The starting design was a nanobody of 112 residues, set against a VRR-NUC domain-containing protein from Actinomyces (the sequence may cover just one domain).

Target: MNEAAFQSQVVDLAKWCGWKVFHWPDSRRVTQPGWPDLVFVRAPEFFCAELKTNTGRLSKDQVQVLSELQDSGIEVHVWRPKDLHAITARLRH

Starting nanobody: EVQLVESGGGLVQAGGSLRLSCVASGITFSDHLLAWYRQPPGNERDWVATIRRERTNYADSVKGRFTVSRDNAKNTLYLQMNSLEPEDTATYYCWDLEYEIWGQGTLVTVSS

Modelled complex:
Amino acid sequence: MNEAAFQSQVVDLAKWCGWKVFHWPDSRRVTQPGWPDLVFVRAPEFFCAELKTNTGRLSKDQVQVLSELQDSGIEVHVWRPKDLHAITARLRH
Amino acid sequence: EVQLVESGGGLVQAGGSLRLSCVASGITFSDHLLAWYRQPPGNERDWVATIRRERTNYADSVKGRFTVSRDNAKNTLYLQMNSLEPEDTATYYCWDLEYEIWGQGTLVTVSS
């Protein structure tokens, strides 16, 4: 499954579970590289996820941004298609 | 070479406690983002907790019962699990974001 197809699946699932989902479709418009692909909001809950293919690797910028988000108290994940059950569990919670 | 090895799993009665350890070799944990996941029998892995430096996040199902901590001098990540319930039965894995590696897992069985 390519990353775009995976993203659509995650976004649809999140909407079914009552989340607002934010995605940055144009990376050229961000001020800093490495921001996670998706942000999920369902007050009072808020978290971020980076999406990858099953074999895709994180860039150094992605590692750094996820680490700094965690330092700031934000829940972060790296999700791959093989993680679908864990993704569903987190979103349904 | 970098390796993560979990230990401390076993059989415990509901209401009991266990402390899991994950020892890293080949690196110093210093500021890596680390996490615990668990895989219940017949299911896929679920996220449990994440730690970097002094900041932690927990899955709602374990908040108030589990505590993640680290000891950088020993290159060890810990998961203190209290008030265990049968639904906590799983193989527990540690994960390092920087290296994108998993440990081999340690089995926790909680009997009623």
């Amino acid at each position: 499954m390519n990353e775009a197809a995976f993203q659509s699946q995650v976004v649809d699932l999140a909407k079914w579970c009552g989340w607002k989902v934010f995605h940055w479709p144009d990376s050229r418009r961000v001020t800093q590289p490495g921001w996670p692909d998706l942000v999920f909001v369902r007050a009072p809950e808020f978290f971020c996820a980076e999406l990858k293919t099953n074999t895709g690797r994180l860039s150094k910028d992605q590692v750094q941004v996820l680490s700094e988000l965690q330092d700031s108290g934000i829940e972060v994940h790296v999700w791959r298609p093989k993680d679908l059950h864990a993704i569903t569990a987190r979103l349904r919670h | 070479e970098v390796q993560l090895v979990e230990s401390g799993g076993g059989l415990v009665q509901a209401g009991g406690s266990l402390r899991l350890s994950c020892v890293a070799s080949g690196i110093t944990f210093s500021d890596h983002l680390l996490a615990w996941y668990r895989q219940p029998p017949g299911n896929e892995r679920d996220w449990v907790a994440t730690i970097r430096r002094e900041r932690t996040n927990y899955a709602d199902s374990v908040k108030g019962r589990f505590t993640v901590s680290r000891d950088n001098a020993k290159n060890t990540l810990y998961l203190q699990m209290n008030s265990l319930e049968p639904e906590d039965t799983a193989t527990y894995y540690c994960w390092d974001l920087e290296y994108e590696i998993w440990g081999q897992g340690t089995l926790v069985t909680v009997s009623s």

Residues are numbered sequentially along each chain, without an antibody numbering scheme. Every structure and binding effect described here was computed, not measured.

The nanobody's CDR2 gathered around the target's Q70 and D71, at the end of a helix. Binder T50 and N57 met Q70, as did L33 from CDR1, while R52 and R53 formed salt bridges with D71. In CDR3, L97 rested on the target's L58, V63 and L66, W95 covered target V78, and E100 paired with target R80. The framework took part too, with W47 lying across the target's E75 and H77, and E44 and D60 reaching target H85 and H93, respectively.

## Mutant 1: I51→L and L97→I

This pair heavily underperformed the starting design in silico, and no reliable complex emerged. Binder I51 had only grazed target Q70, whereas L97 had sat against the target's hydrophobic L58, V63 and L66. Isoleucine branches closer to the backbone and may have fitted that patch poorly, though neither substitution was tested alone.

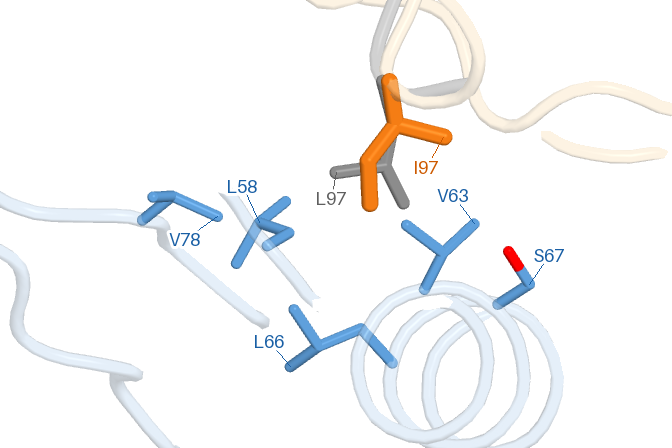
L97→I beside target L58, V63 and L66, with the old side chain gray, the new one orange and target residues blue. Dashes in these pictures mark polar contacts in a single prediction; the text goes by what most predictions agree on, which may be fewer bonds.

## Mutant 2: E100→M

With E100→M, predicted affinity decreased sharply. The glutamate had formed a salt bridge with target R80 and a hydrogen bond to the backbone of target L58. Methionine has similar reach but lacks the carboxylate, which probably explains why the model could no longer place the binder with confidence.

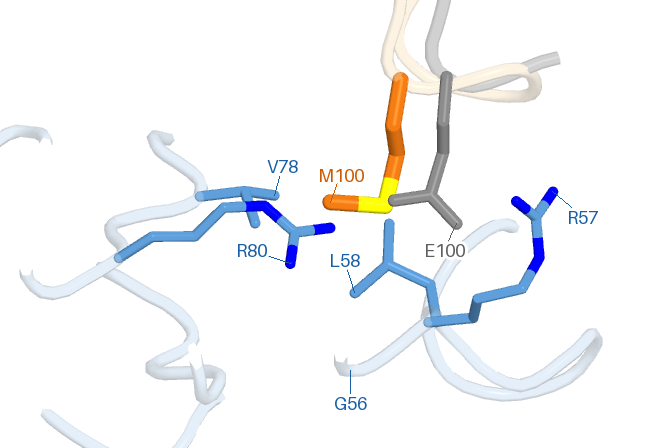
E100→M near target R57, L58 and R80.

## Mutant 3: T50→V and L97→Q

Predicted binding was much weaker for this mutant, whose position on the target became uncertain. Valine removed the hydroxyl from binder T50, beside target Q70, and glutamine brought a polar amide to the hydrophobic patch under L97. Either could have been responsible.

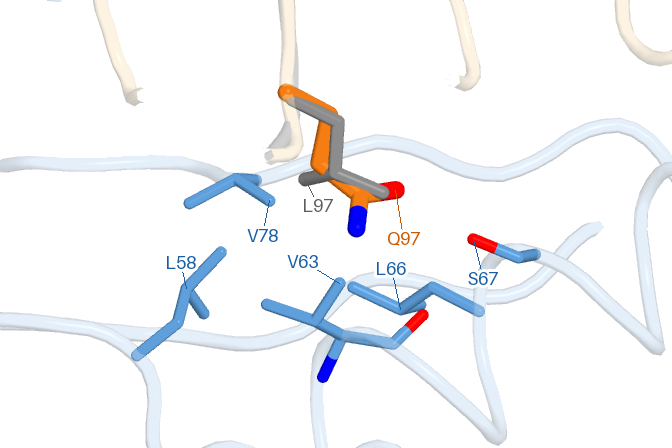
L97→Q laid onto the earlier pose, by target L58, V63 and L66.

## Mutant 4: T50→I

T50→I alone greatly reduced predicted binding and left no dependable pose. Threonine had rested against the target's polar Q70. Both valine and isoleucine lack its hydroxyl, suggesting that this spot suited a small polar side chain.

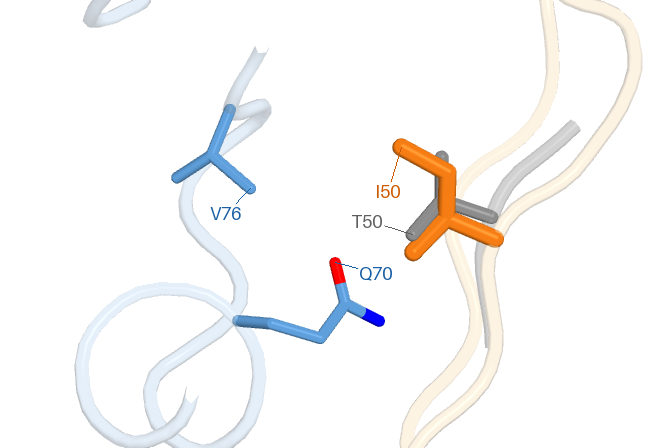
T50→I next to target Q70 and V76.

## Mutant 5: R53→N

Predicted binding improved with R53→N, and this mutant became the parent sequence. The salt bridge to target D71 gave way to a hydrogen bond from asparagine. Binder R52 gained contact with target Q70, while binder D60 lost touch with target H93. With R52 already pairing with D71, a second positive charge may have been dispensable.

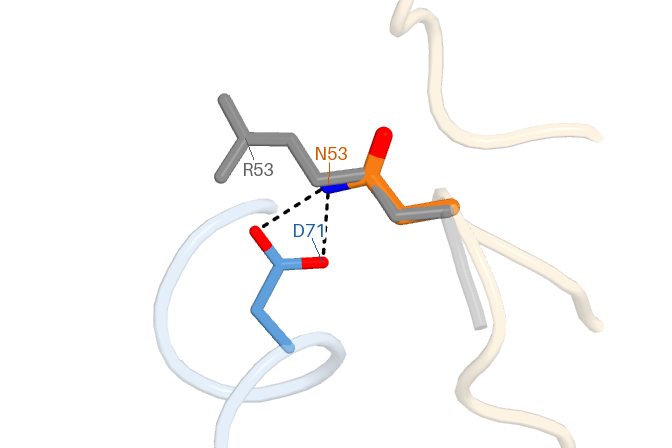
R53→N facing target D71.

## Mutant 6: R52→Y and E100→F

These substitutions performed far below the parent sequence in silico, yielding no trustworthy complex. Aromatic rings replaced the charged partners of target D71 and R80, so neither salt bridge could form. Given mutant 2, losing E100 might have been enough.

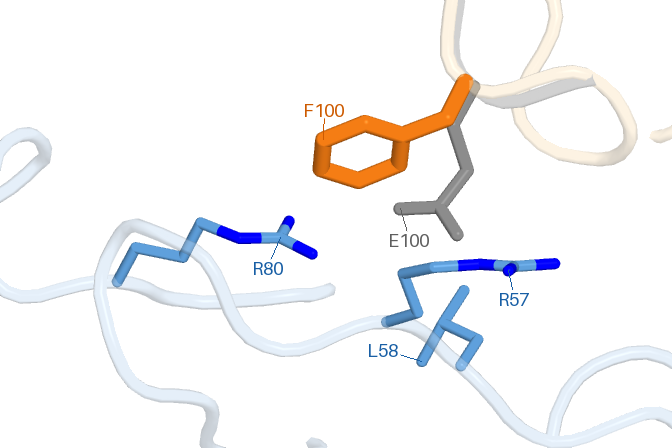
E100→F superimposed on the earlier pose, near target R57, L58 and R80.

## Mutant 7: E98→H

Predicted affinity decreased with E98→H. Glutamate had only brushed target V63, whereas histidine settled against it and hydrogen-bonded to target S67. Binder D60 also recovered its contact with target H93. These added contacts do not explain the decline.

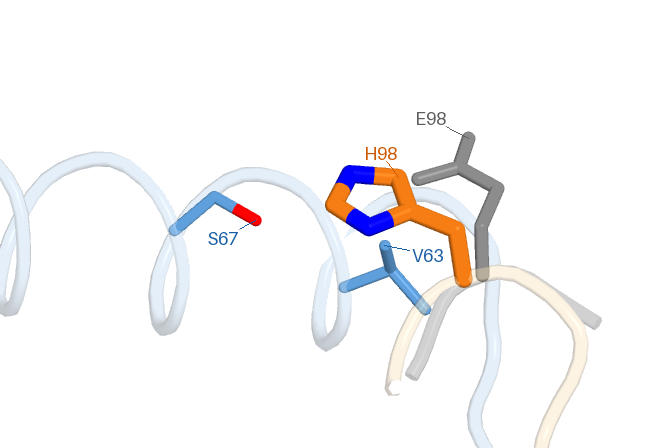
E98→H alongside target V63 and S67.

## Mutant 8: R52→F and L97→H

Here predicted binding was far weaker, with no convincing placement. Phenylalanine could reproduce neither R52's salt bridge to target D71 nor its hydrogen bond to the backbone of target S67. Histidine, meanwhile, put a polar ring where leucine had met hydrophobic side chains. The two effects could not be separated.

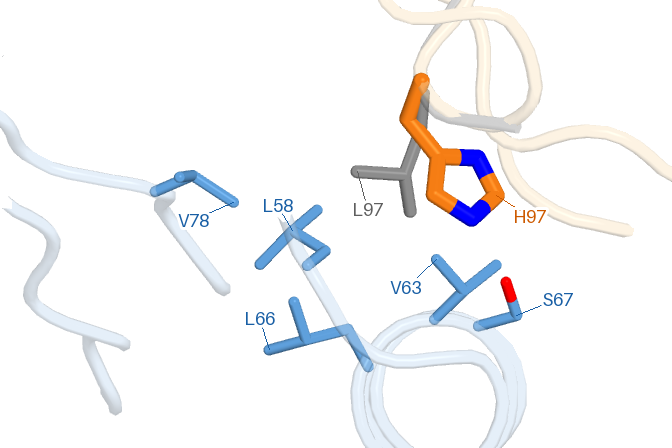
L97→H overlaid on the earlier pose, with target L58, V63 and L66.

## Mutant 9: I51→S and R55→N

This combination outperformed the parent sequence in silico and replaced it. Like the isoleucine before it, S51 hardly met target Q70. Binder N55 preserved arginine's hydrogen bonds with target Q70 and D71, and additionally nestled against target G73. Elsewhere, binder T50 gained a backbone hydrogen bond to Q70, and binder D60 again touched target H93. CDR2 may have seated more closely, but neither substitution can take sole credit.

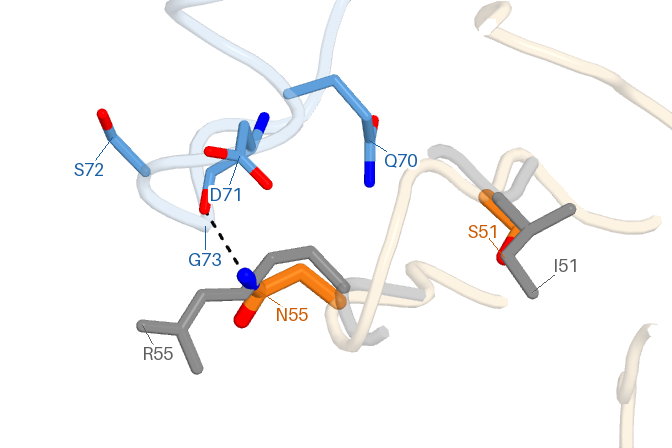
R55→N and I51→S around target Q70, D71 and G73.

## Mutant 10: L97→F and E100→R

Predicted affinity fell steeply for this pair, and the pose could not be trusted. In the parent sequence, E100 formed salt bridges with target R57 and R80, so an arginine would likely have been repelled. The rigid ring at binder position 97 may also have crowded the hydrophobic patch.

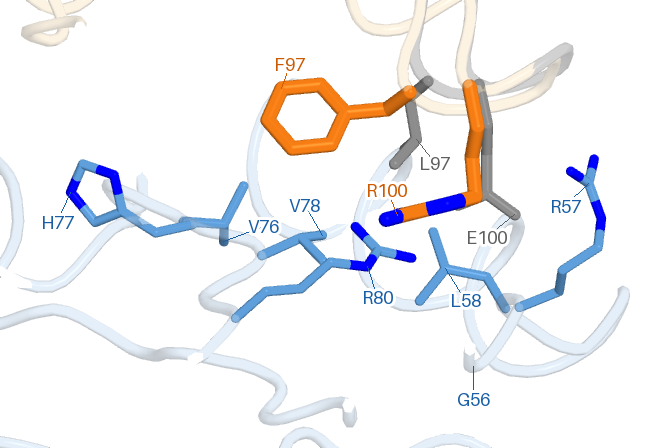
E100→R and L97→F laid onto the earlier pose, near target R57, L58, V78 and R80.

## Mutant 11: T56→N and L97→V

The mutant underperformed badly in silico and found no well-defined pose. Binder T56 had been at the fringe of target Q70. Valine, being shorter than leucine, may have fallen short of the target's L58, V63 and L66, although an effect of T56→N could not be excluded.

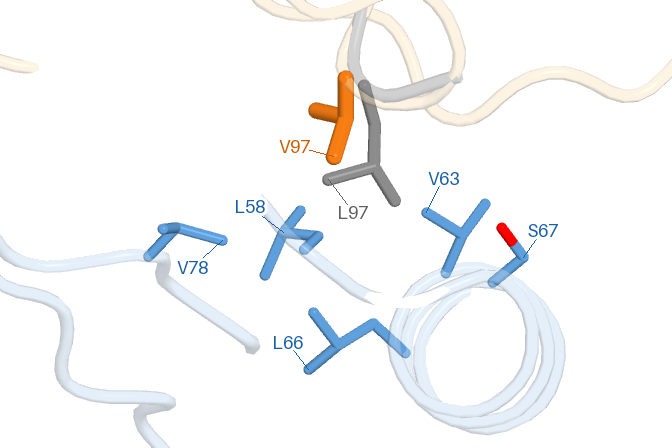
L97→V placed on the earlier pose, opposite target L58, V63 and L66.

## Mutant 12: F29→I and L97→M

Predicted binding was stronger, and both substitutions were carried forward in the parent sequence. Binder position 29 made no lasting target contact before or after. M97 kept leucine's contacts with target L58, V63 and L66 and extended to S67 and V78, while binder E98 settled against V63. A flexible, unbranched, nonpolar chain plausibly filled this patch better, though F29→I may have helped indirectly.

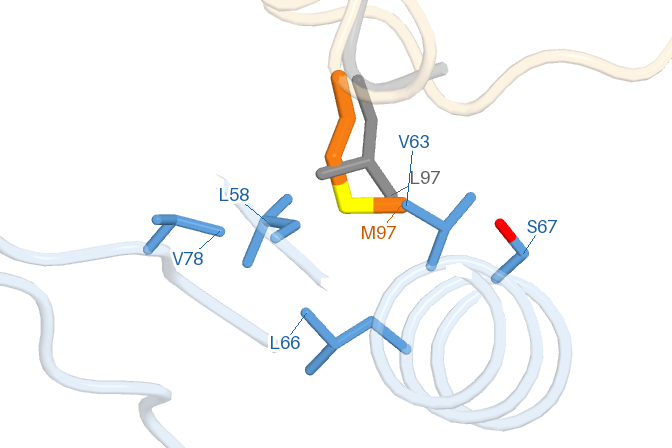
L97→M among target L58, V63, L66, S67 and V78.

## Mutant 13: Y99→E

Y99→E left predicted binding essentially unchanged and was not kept. Tyrosine and glutamate alike only skimmed target R57. The new negative charge formed no salt bridge, presumably because this position lay too far out.

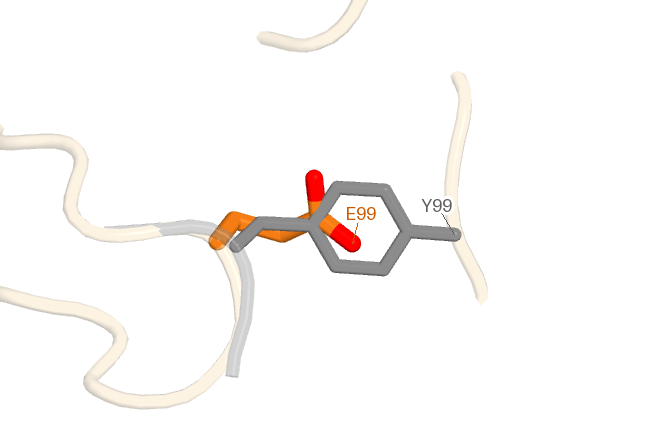
Y99→E, with no target residue close enough to be drawn.

## Mutant 14: R52→S and E98→Y

Predicted binding was greatly reduced in this mutant. S52 hydrogen-bonded to target D71 but lost arginine's salt bridge and its contacts with target S67 and Q70. Binder N53 and N55 also lost their hydrogen bonds to D71, although binder E54 now touched it. Y98 simply kept the contact with target V63. The frayed CDR2 network points toward R52→S, but position 98 had already proved sensitive in mutant 7.

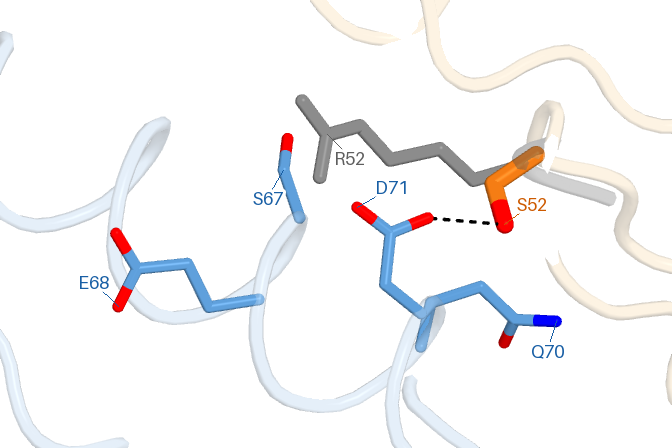
R52→S beside target S67, Q70 and D71.

## Mutant 15: L33→N and E100→S

Together these caused a large decrease in predicted affinity, and no credible complex was obtained. Asparagine replaced the leucine that leaned on target Q70. Serine, short and neutral, could not replace E100's salt bridge to target R80, a loss shared by every substitution at that position.

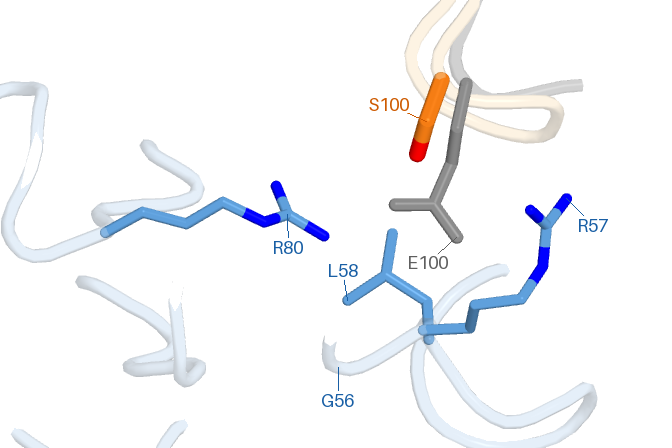
E100→S overlaid on the earlier pose, near target R57, L58 and R80.

## Mutant 16: N57→Y and M97→R

Compared with the parent sequence, predicted binding was much weaker and the pose unresolved. A bulky tyrosine replaced the binder asparagine that hydrogen-bonded to target Q70 and touched target E75. Arginine brought a charge into the hydrophobic patch that methionine had filled. Both were plausible liabilities.

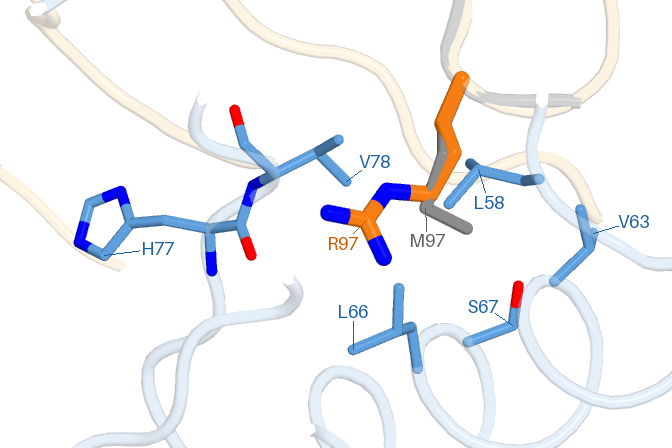
M97→R superimposed on the earlier pose, by target L58, V63, L66 and V78.

## Mutant 17: L33→Y and N57→S

This mutant underperformed by a wide margin in silico, and it docked differently. Binder L33 and N57 had both engaged target Q70. Now Y33 hydrogen-bonded to target D12 and lay against L13 and W16, while S57 scarcely reached D12. Disturbing two partners of Q70 at once may have undermined the original placement.

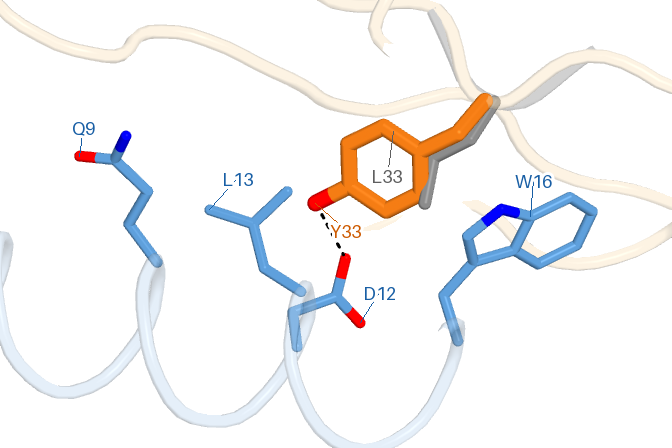
L33→Y with the old binder laid onto the new pose, near target D12, L13 and W16.

## Mutant 18: R52→L and N55→Y

Predicted affinity dropped markedly with this pair, leaving the binder without a reliable position. Leucine could not form R52's salt bridge to target D71, and tyrosine may have been awkward where N55 fitted against target G73. Their separate contributions remained unknown.

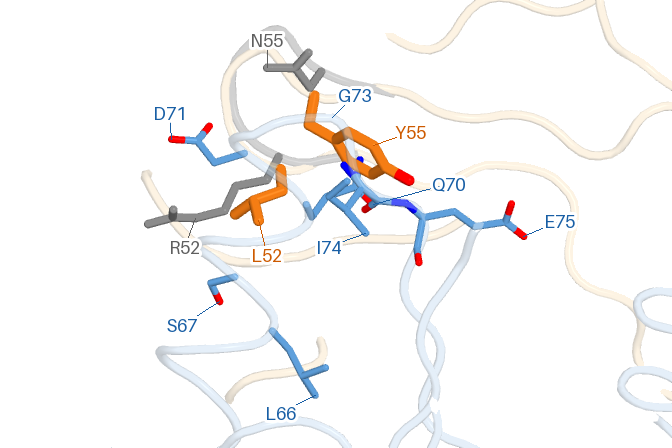
N55→Y and R52→L laid onto the earlier pose, around target S67, Q70, D71 and G73.

## Mutant 19: N53→R

Restoring arginine with N53→R left predicted binding about the same, so the parent sequence stayed. The hydrogen bond to target D71 became a salt bridge again. Asparagine's advantage in mutant 5 therefore seems to have depended on the surrounding sequence.

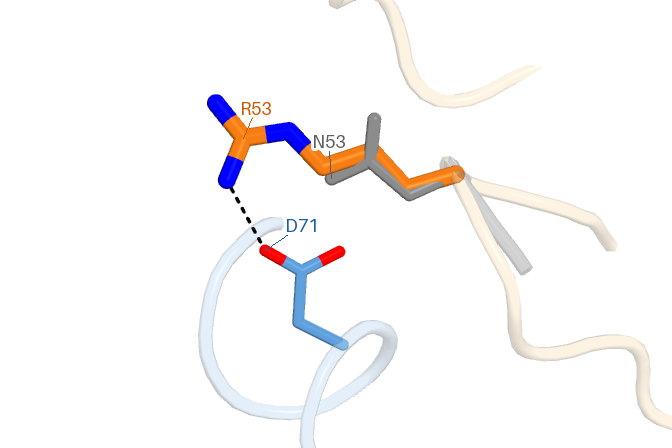
N53→R opposite target D71.

## What this target wants from a binder

The best design was mutant 12, carrying F29→I, I51→S, R53→N, R55→N and L97→M. Its predicted binding was far stronger than that of the starting design, and its interface was modelled with confidence.

Final nanobody: EVQLVESGGGLVQAGGSLRLSCVASGITISDHLLAWYRQPPGNERDWVATSRNENTNYADSVKGRFTVSRDNAKNTLYLQMNSLEPEDTATYYCWDMEYEIWGQGTLVTVSS

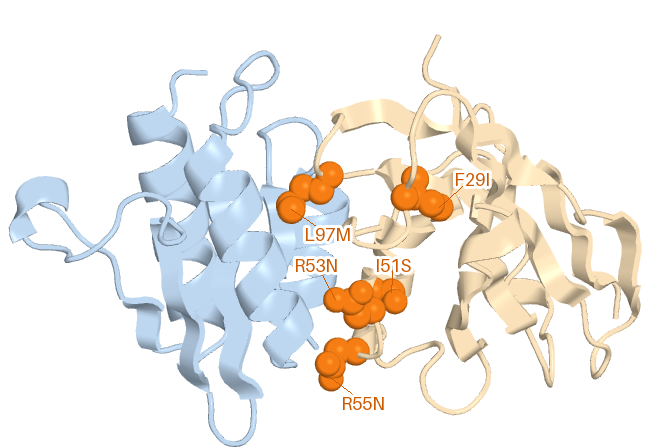
The final complex, with the target pale blue, the binder pale orange and the side chains that differ from the start as orange spheres.

Around the target's Q70 and D71, the predictions favor a polar CDR2 network: a small hydroxyl-bearing threonine at binder position 50, arginine at 52, and asparagines at 55 and 57, with L33 alongside. Position 53 accepted either asparagine or arginine in the final background. The case for T50 rests on a single substitution, while the evidence for positions 33, 52, 55 and 57 comes from pairs.

For the hydrophobic patch of target L58, V63, L66 and V78, they favor a flexible nonpolar side chain at binder position 97, with methionine in the best design. Mutants with beta-branched, aromatic, polar or charged residues there all fared poorly, though each carried a second substitution. Beside target R80 and the L58 backbone, they favor the carboxylate of binder E100. Binder W47 and W95 remained in contact throughout the path from start to final design as far as those two models showed, but were never varied.

The predictions argue against removing the charges at binder positions 52 and 100, making position 50 hydrophobic, or putting a ring at 98, where histidine added contacts yet weakened predicted binding.